The starting design is a 78-residue minibinder that lays two helices against the chemotaxis protein CheY from Magnetobacterium.

Target sequence: MIAEVDIGLLKKEVTVLCVEDELIIMESLRMVLRRRFDLIYMASNGEKGLELFKKHNIDIVITDIMMPVMSGIEMARNILELKPATPIIALSAINEGPLMKQVIDVGIKWHIIKPFSDEEFFSVIYEAAIEAYQRREQSTS

Starting binder sequence: MEEVSEEEEELLEIIDREERKDMKVLEKARERIMENPDLDPDRRERLFMIIIEIGYLVKEHFRELREIVREMAEERRQ

The two are predicted to dock like this:
């Protein structure tokens, strides 16, 4: 059994990549995320997100599904080829229901339907962060 | 016939312009929230979450408008 994870440890130890193509939304997401995580990288498309993932030690990924240049699904496919257990959280619109099969097939485990409440958003993010932290602690101990 | 008429192109340009206007309103709101020293952290966060929600709704509604214009163009060609 895995012990309860301290939220303060998640804040210090979990590195978040958040990918969002709309600048106003991206900057607002950074502001709400930085209250809960010290280590945050932001990217404006999947290609830049993948570059950051390769360059840094990213624990969890939050991404829109539909983005220009490289979609969140394409980015996720590449990330999971590099690190298969990486927790990825997809942010989807209601009208993107047909894409949800692809989201699941590529290996994305969490998804949130836009628009979302802060409770819904952070509940899912903490689940992913706990999984990533526990997995990392198991491999280092 | 053309894929998109001049009238349909004008409609798409209007849609793009109105979306930019709405996003600029959200940016102004975000800046005011950032600059307000009287907001506690919890209220500031709630306001940022509202900006995120509205931003997603704006993008979705304007995407739907573009789809309708493109569907009109498709029907016109038949």
């Amino acid at each position: 059994m895995i012990a309860e994870v301290d939220i303060g440890l998640l804040k210090k130890e979990v590195t978040v990549l958040c990918v969002e193509d709309e600048l106003i939304i991206m900057e607002s997401l950074r502001m709400v995320l930085r209250r809960r995580f010290d280590l945050i990288y932001m990217a404006s498309n999947g290609e830049k997100g993948l570059e950051l993932f390769k360059k840094h030690n990213i624990d969890i990924v939050i991404t829109d599904i539909m983005m220009p240049v490289m979609s969140g699904i394409e980015m996720a496919r590449n990330i999971l080829e590099l690190k298969p257990a990486t927790p990825i959280i997809a942010l989807s619109a209601i009208n993107e229901g047909p894409l949800m099969k692809q989201v699941i097939d590529v290996g994305i485990k969490w998804h949130i339907i836009k628009p979302f409440s802060d409770e819904e958003f952070f509940s899912v993010i903490y689940e992913a962060a706990i999984e990533a932290y526990q997995r990392r602690e198991q491999s280092t101990s | 016939m053309e894929e998109v008429s001049e009238e349909e192109e004008e409609l798409l340009e209007i849609i793009d312009r109105e979306e930019r206007k709405d996003m600029k309103v959200l940016e102004k709101a975000r800046e005011r929230i950032m600059e307000n020293p009287d907001l506690d952290p919890d209220r500031r966060e709630r306001l940022f979450m509202i900006i995120i929600e509205i931003g997603y709704l704006v993008k979705e509604h304007f995407r739907e408008l573009r789809e309708i214009v493109r569907e009109m163009a498709e029907e016109r060609r038949q």

All structures and outcomes here are computed predictions, and none has been measured.

The binder's second helix sets F48, M49, I52 and Y56 along a largely hydrophobic strip that includes target I25, L29, M31, V32 and F116. Salt bridges flank the strip: binder D42 and E45 pair with target arginines, and binder K59 with target E20 and D21. The first helix lies alongside, over target I24. Each trial alters the incumbent, the best design so far. Residues belong to the binder unless marked as the target's.

Q: Trial 1 is E45W+I51Q+E53I. E45 forms salt bridges with target R35 and R36, I51 grazes target I24 and S28, and E53 rests on target P115. Is this variant worth synthesizing for tighter binding?

A: No, it is predicted to bind far worse. It cannot be placed reliably, so its contacts are unknown. Putting a bulky ring where an acid meets two arginines is a plausible cause, though the other substitutions may contribute.

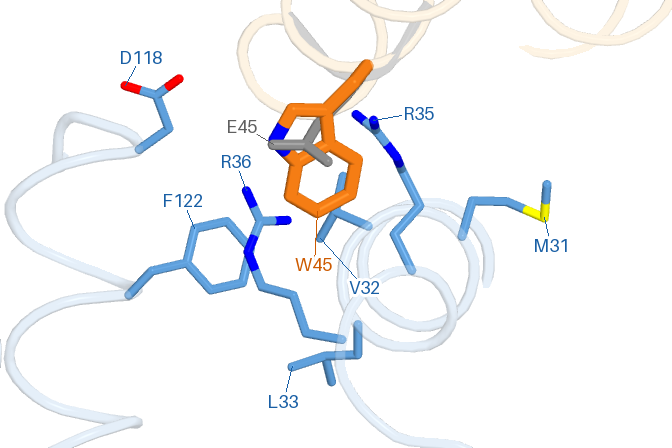
E45W laid onto the starting pose near target V32, R35 and R36, with the old side chain gray, the new one orange and target residues blue. Each close-up shows one of several predicted models, with close polar atoms joined by dashes; only those that persist from model to model count as bonds in the text.

Q: Trial 2 is Y56F. Y56 lies against target I25, K114 and F116. Should the variant keep, gain or lose binding?

A: It is predicted to gain, and becomes the incumbent. F56 keeps those neighbours and adds target E20 and L91, while R46 picks up a salt bridge to target D118. Without its hydroxyl, which is costly to take out of water, the ring probably settles better into this partly nonpolar pocket.

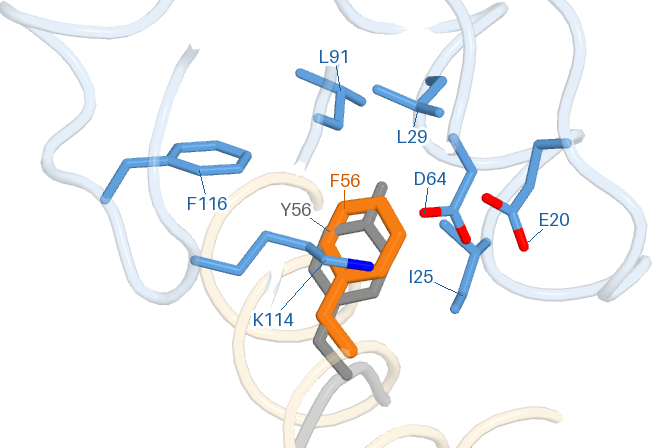
Y56F among target E20, I25, L91, K114 and F116.

Q: Trial 3 is R30F+F48Y+F56Y. R30 touches target E27, F48 covers target M31 and V32, and F56 reaches target L91. Does this weaken or strengthen the association?

A: Neither, by prediction, so the incumbent stays. F30 spreads over target I24, E27, S28 and M31, while Y48 keeps only target M31. Y56 hydrogen-bonds to target E20 but loses target L91. Restoring the hydroxyl may cancel a benefit from the other substitutions.

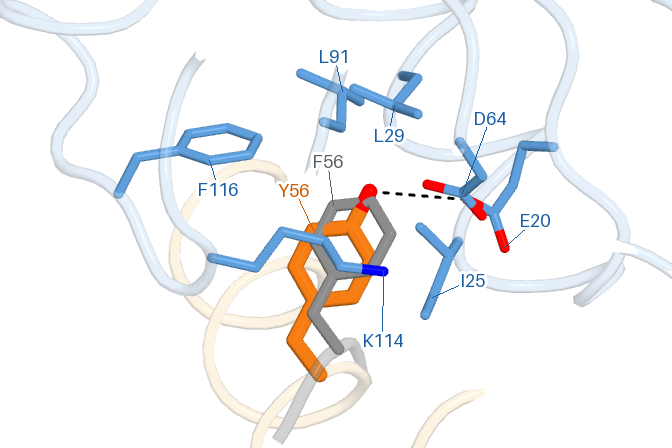
F56Y beside target E20, I25 and L91.

Q: Trial 4 is R30F+E45D+F48Y. R30 and F48 start as before, and E45 touches target V32 and F122 as well as the arginines. Is this one worth making?

A: Yes, it is expected to bind more tightly, and all three substitutions carry forward. The shorter D45 keeps the salt bridges to target R35 and R36, Y48 covers target M31 and V32, and F30 again spans target I24 to M31. L26 also comes to rest on target I24. Broader hydrophobic coverage is a likely reason, but no substitution is tested alone.

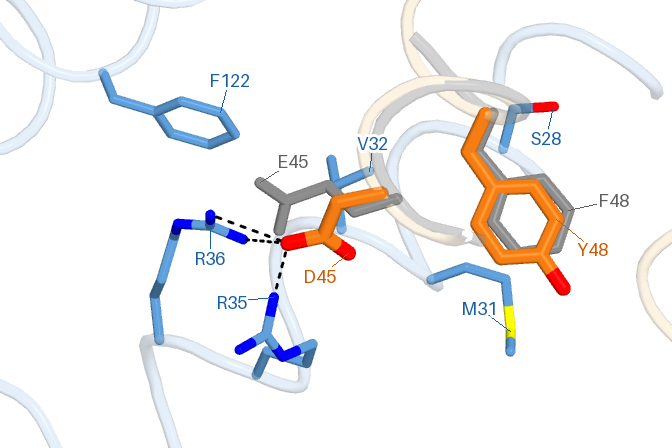
E45D and F48Y with target M31, V32, R35 and R36.

Q: Trial 5 is F30N+E53D+F56Y. F30 covers its patch around target I24 and M31, E53 sits near the like-charged target D118, and F56 contacts target L91. Is binding expected to hold, rise or fall?

A: It is expected to fall. N30 hydrogen-bonds to target S28 but leaves target E27 and M31, D53 touches target P115, and Y56 again trades target L91 for a hydrogen bond to target E20. The new polar contacts apparently do not repay the lost packing.

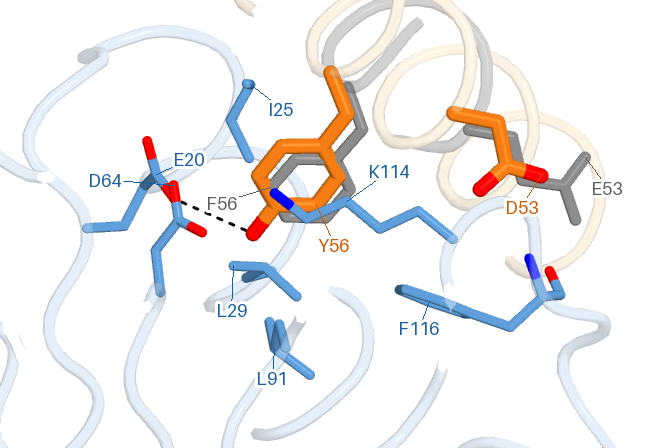
F56Y and E53D with target E20, L91, K114 and F116.

Q: Trial 6 is P41D. P41 only brushes target R35. Does an acid here strengthen or weaken the association?

A: Neither is predicted, and the incumbent stands. D41 leans on target R35 without forming a salt bridge. That arginine already pairs with binder D42 and D45, so another acid may have little to add.

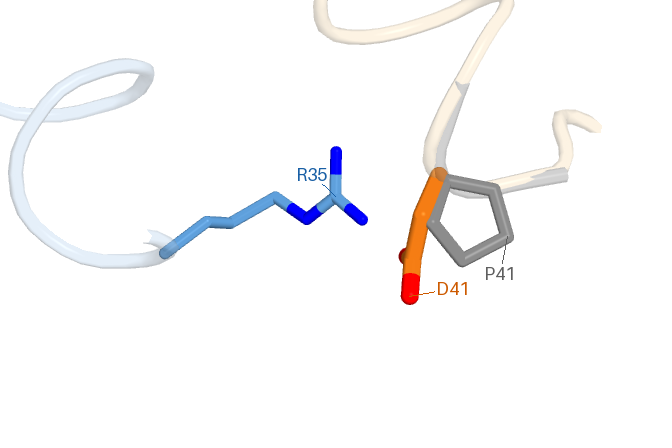
P41D next to target R35.

Q: Trial 7 is M23D+F30W+F56V. M23 rests on target E22, F30 reaches target M31, and F56 nestles among target I25, L91, K114 and F116. Does the variant merit synthesis?

A: No, its predicted binding is far worse. D23 brings negative charge up to target E22, W30 loses target M31, and V56 touches just target I25 and A93. An underfilled pocket and charge repulsion are both plausible causes, and their shares cannot be separated.

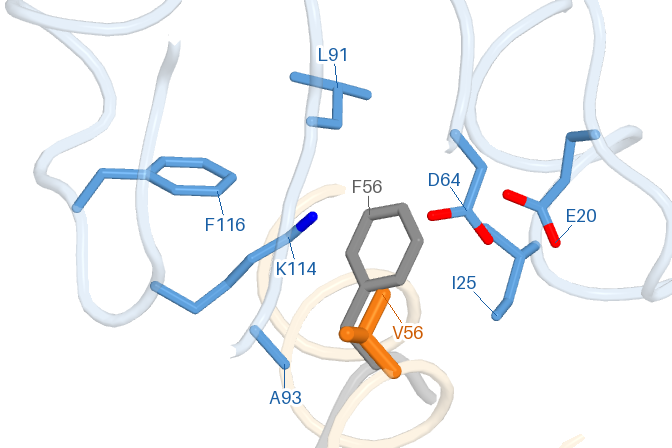
F56V among target I25, L91, A93 and F116.

Q: Trial 8 is L26W. L26 lies against target I24. Would the larger side chain keep, gain or lose binding?

A: It is predicted to lose binding. W26 hardly reaches target I24, and binder E27 now sits near the like-charged target E22. The bulky ring probably fits this edge poorly and shifts nearby contacts.

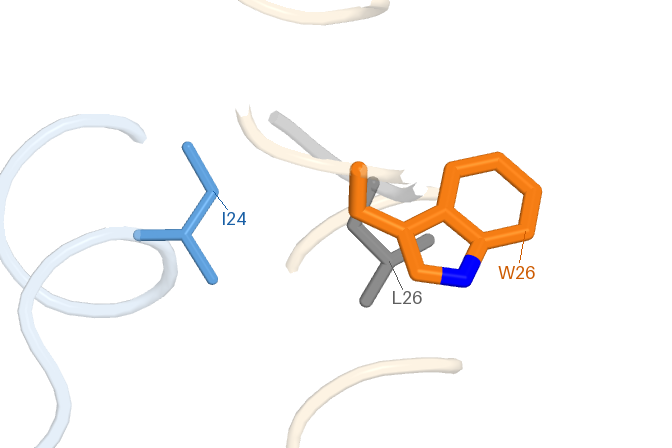
L26W beside target I24.

Q: Trial 9 is E27Q+Y48A+I51R. Binder E27 touches target I24, Y48 covers target M31 and V32, and I51 skims target I24 and S28. Is the association weakened or strengthened?

A: Weakened, in the prediction. Q27 keeps its contact, A48 exchanges target V32 for S28, and R51 meets target I24 and hydrogen-bonds to target S28. Meanwhile F30 loses most of its patch. The arginine may crowd out that ring, and alanine may be too small to replace tyrosine.

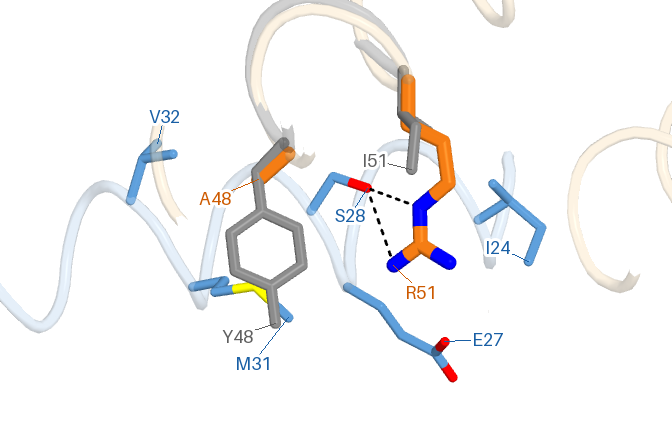
Y48A and I51R with target I24, S28, M31 and V32.

Q: Trial 10 is R46M+Y48L+I51V. R46 pairs with target D118, Y48 covers target M31 and V32, and I51 makes only glancing contact. Is it worth making for a tighter binder?

A: Probably not, as computed binding looks unchanged. M46 gives up the salt bridge, L48 holds both of the tyrosine's contacts, and V51 stays marginal. This suggests that the bridge is dispensable and that position 48 need not be aromatic.

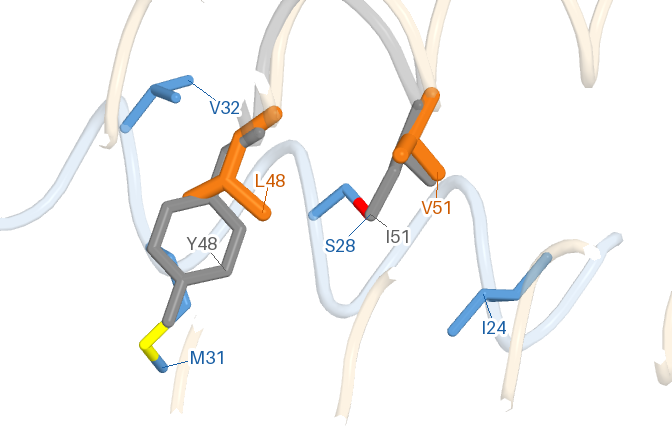
Y48L and I51V facing target I24, S28, M31 and V32.

Q: Trial 11 is F30Y+R46K+E64G. F30 spans target I24 to M31, R46 pairs with target D118, and E64 has no lasting target contact. Should we expect binding to be kept, gained or lost?

A: Kept, by prediction. Y30 covers the same patch except target S28, K46 preserves the salt bridge, and G64 stays clear of the interface. Both contacting positions retain their basic chemistry, which likely explains the tie.

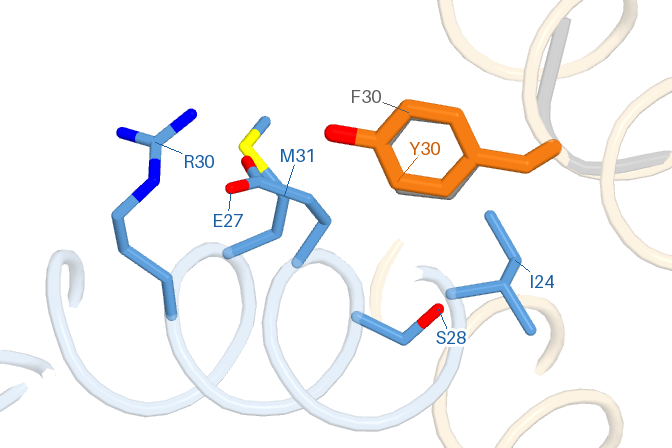
F30Y over target I24, E27, S28 and M31.

Q: Trial 12 is E53R. E53 lies close to another acid, target D118. Does reversing its charge weaken or strengthen the association?

A: Neither, as modelled. R53 forms a salt bridge with target D118 and a hydrogen bond to the backbone of target F116, while M34 loses target M31. The contacts look favorable on balance and do not explain the lack of gain.

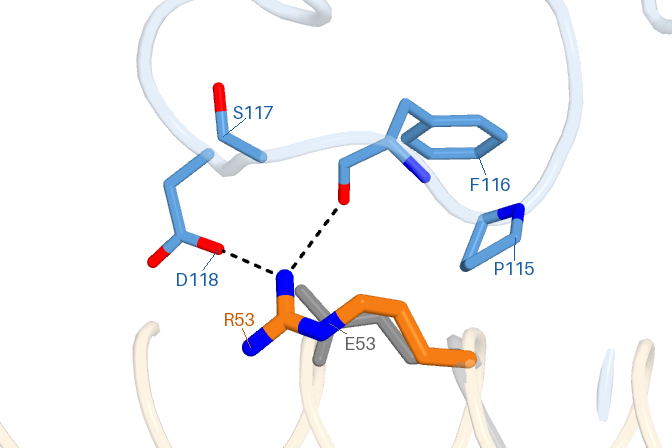
E53R near target F116, S117 and D118.

Q: Trial 13 is R77G. R77, near the binder's C-terminus, makes no stable contact with the target. Is this variant worth synthesizing?

A: Probably not, since predicted binding is about the same. G77 makes no stable contact either, and the position is presumably too remote to matter.

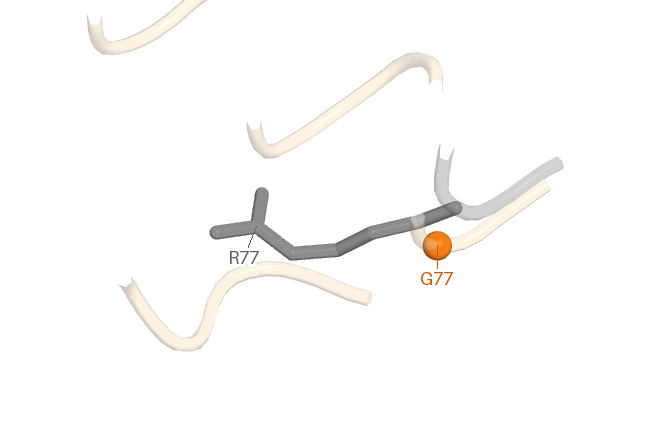
R77G, with no target residue near enough to draw.

Q: Trial 14 is E27A. Binder E27 rests on target I24. Is the trimmed variant likely to keep, gain or lose binding?

A: It is expected to keep it. A27 still touches target I24, which suggests that this contact needs only the base of the side chain.

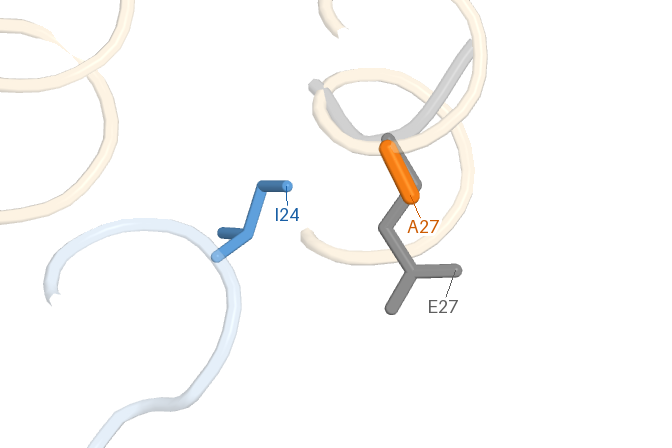
Binder substitution E27A beside target I24.

Q: Trial 15 is P41Q+Y48F+E53K. P41 grazes target R35, Y48 covers target M31 and V32, and E53 neighbours target D118. Does the association grow stronger or weaker?

A: Neither is predicted. Q41 makes a backbone hydrogen bond with target R35, F48 keeps only target M31, and K53 touches target F116 and pairs with target D118. M49 loses target F116, so gains and losses may balance.

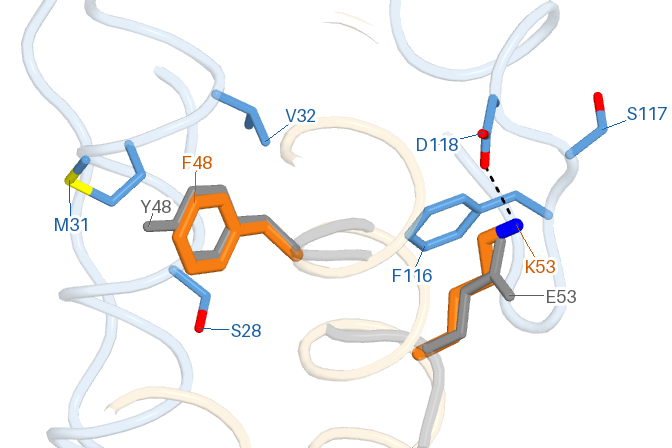
Y48F and E53K with target M31, V32, F116 and D118.

Q: Trial 16 is E64L. E64 has no regular partner on the target. Would this variant repay synthesis if tighter binding is the goal?

A: Probably not, because modelled binding looks unchanged. L64 only skims target N95, and E60 gains a hydrogen bond to that residue. The leucine seems to find little nonpolar surface to bury.

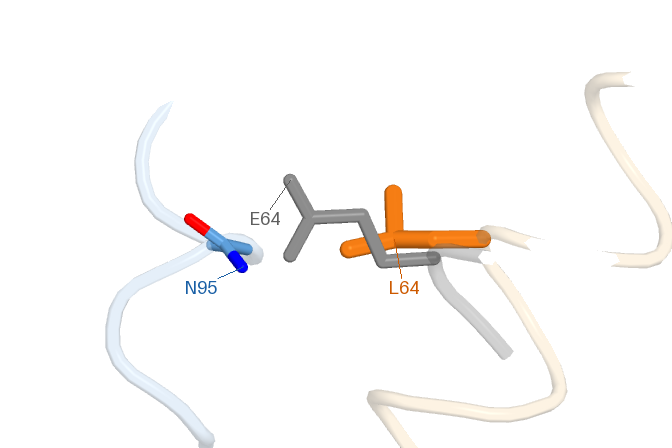
E64L near target N95.

The best design overall is the incumbent from trial 4, which carries R30F+E45D+F48Y+Y56F. It is predicted to bind far better than the starting design, and its interface is modelled with confidence.

Final binder sequence: MEEVSEEEEELLEIIDREERKDMKVLEKAFERIMENPDLDPDRRDRLYMIIIEIGFLVKEHFRELREIVREMAEERRQ

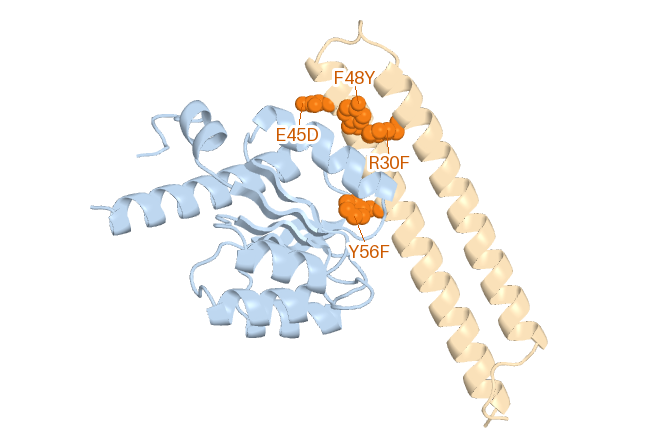
The final complex, with the target pale blue, the binder pale orange and side chains that differ from the start as orange spheres.

Against this target, the predictions favor a well-fitted hydrophobic centre with complementary charges at each end. Position 56 gives the clearest lesson: phenylalanine, against target I25, L91, K114 and F116, beats tyrosine, and the variant containing valine fares far worse. Position 30 appears to suit phenylalanine or tyrosine across target I24 and M31. Position 48 accepts tyrosine, phenylalanine or leucine near target M31 and V32. Both readings rest on combined substitutions. M49 and I52 complete the centre, although no trial tests them.

At the ends, the favored design presents the acids D42 and D45 to the patch formed by target R35 and R36, K59 to target E20, D21 and D64, and R63 to target E96. Extra charge pairing at position 53 brings no predicted gain, nor do the substitutions tried at 41, 64 and 77.

The predictions argue against tryptophan at 26 and, less directly, against a bulky replacement for the acid at 45, an acid facing target E22, arginine at 51, and small side chains at 30, 48 or 56. Here, variants that give up hydrophobic packing for a new hydrogen bond are never predicted to come out ahead.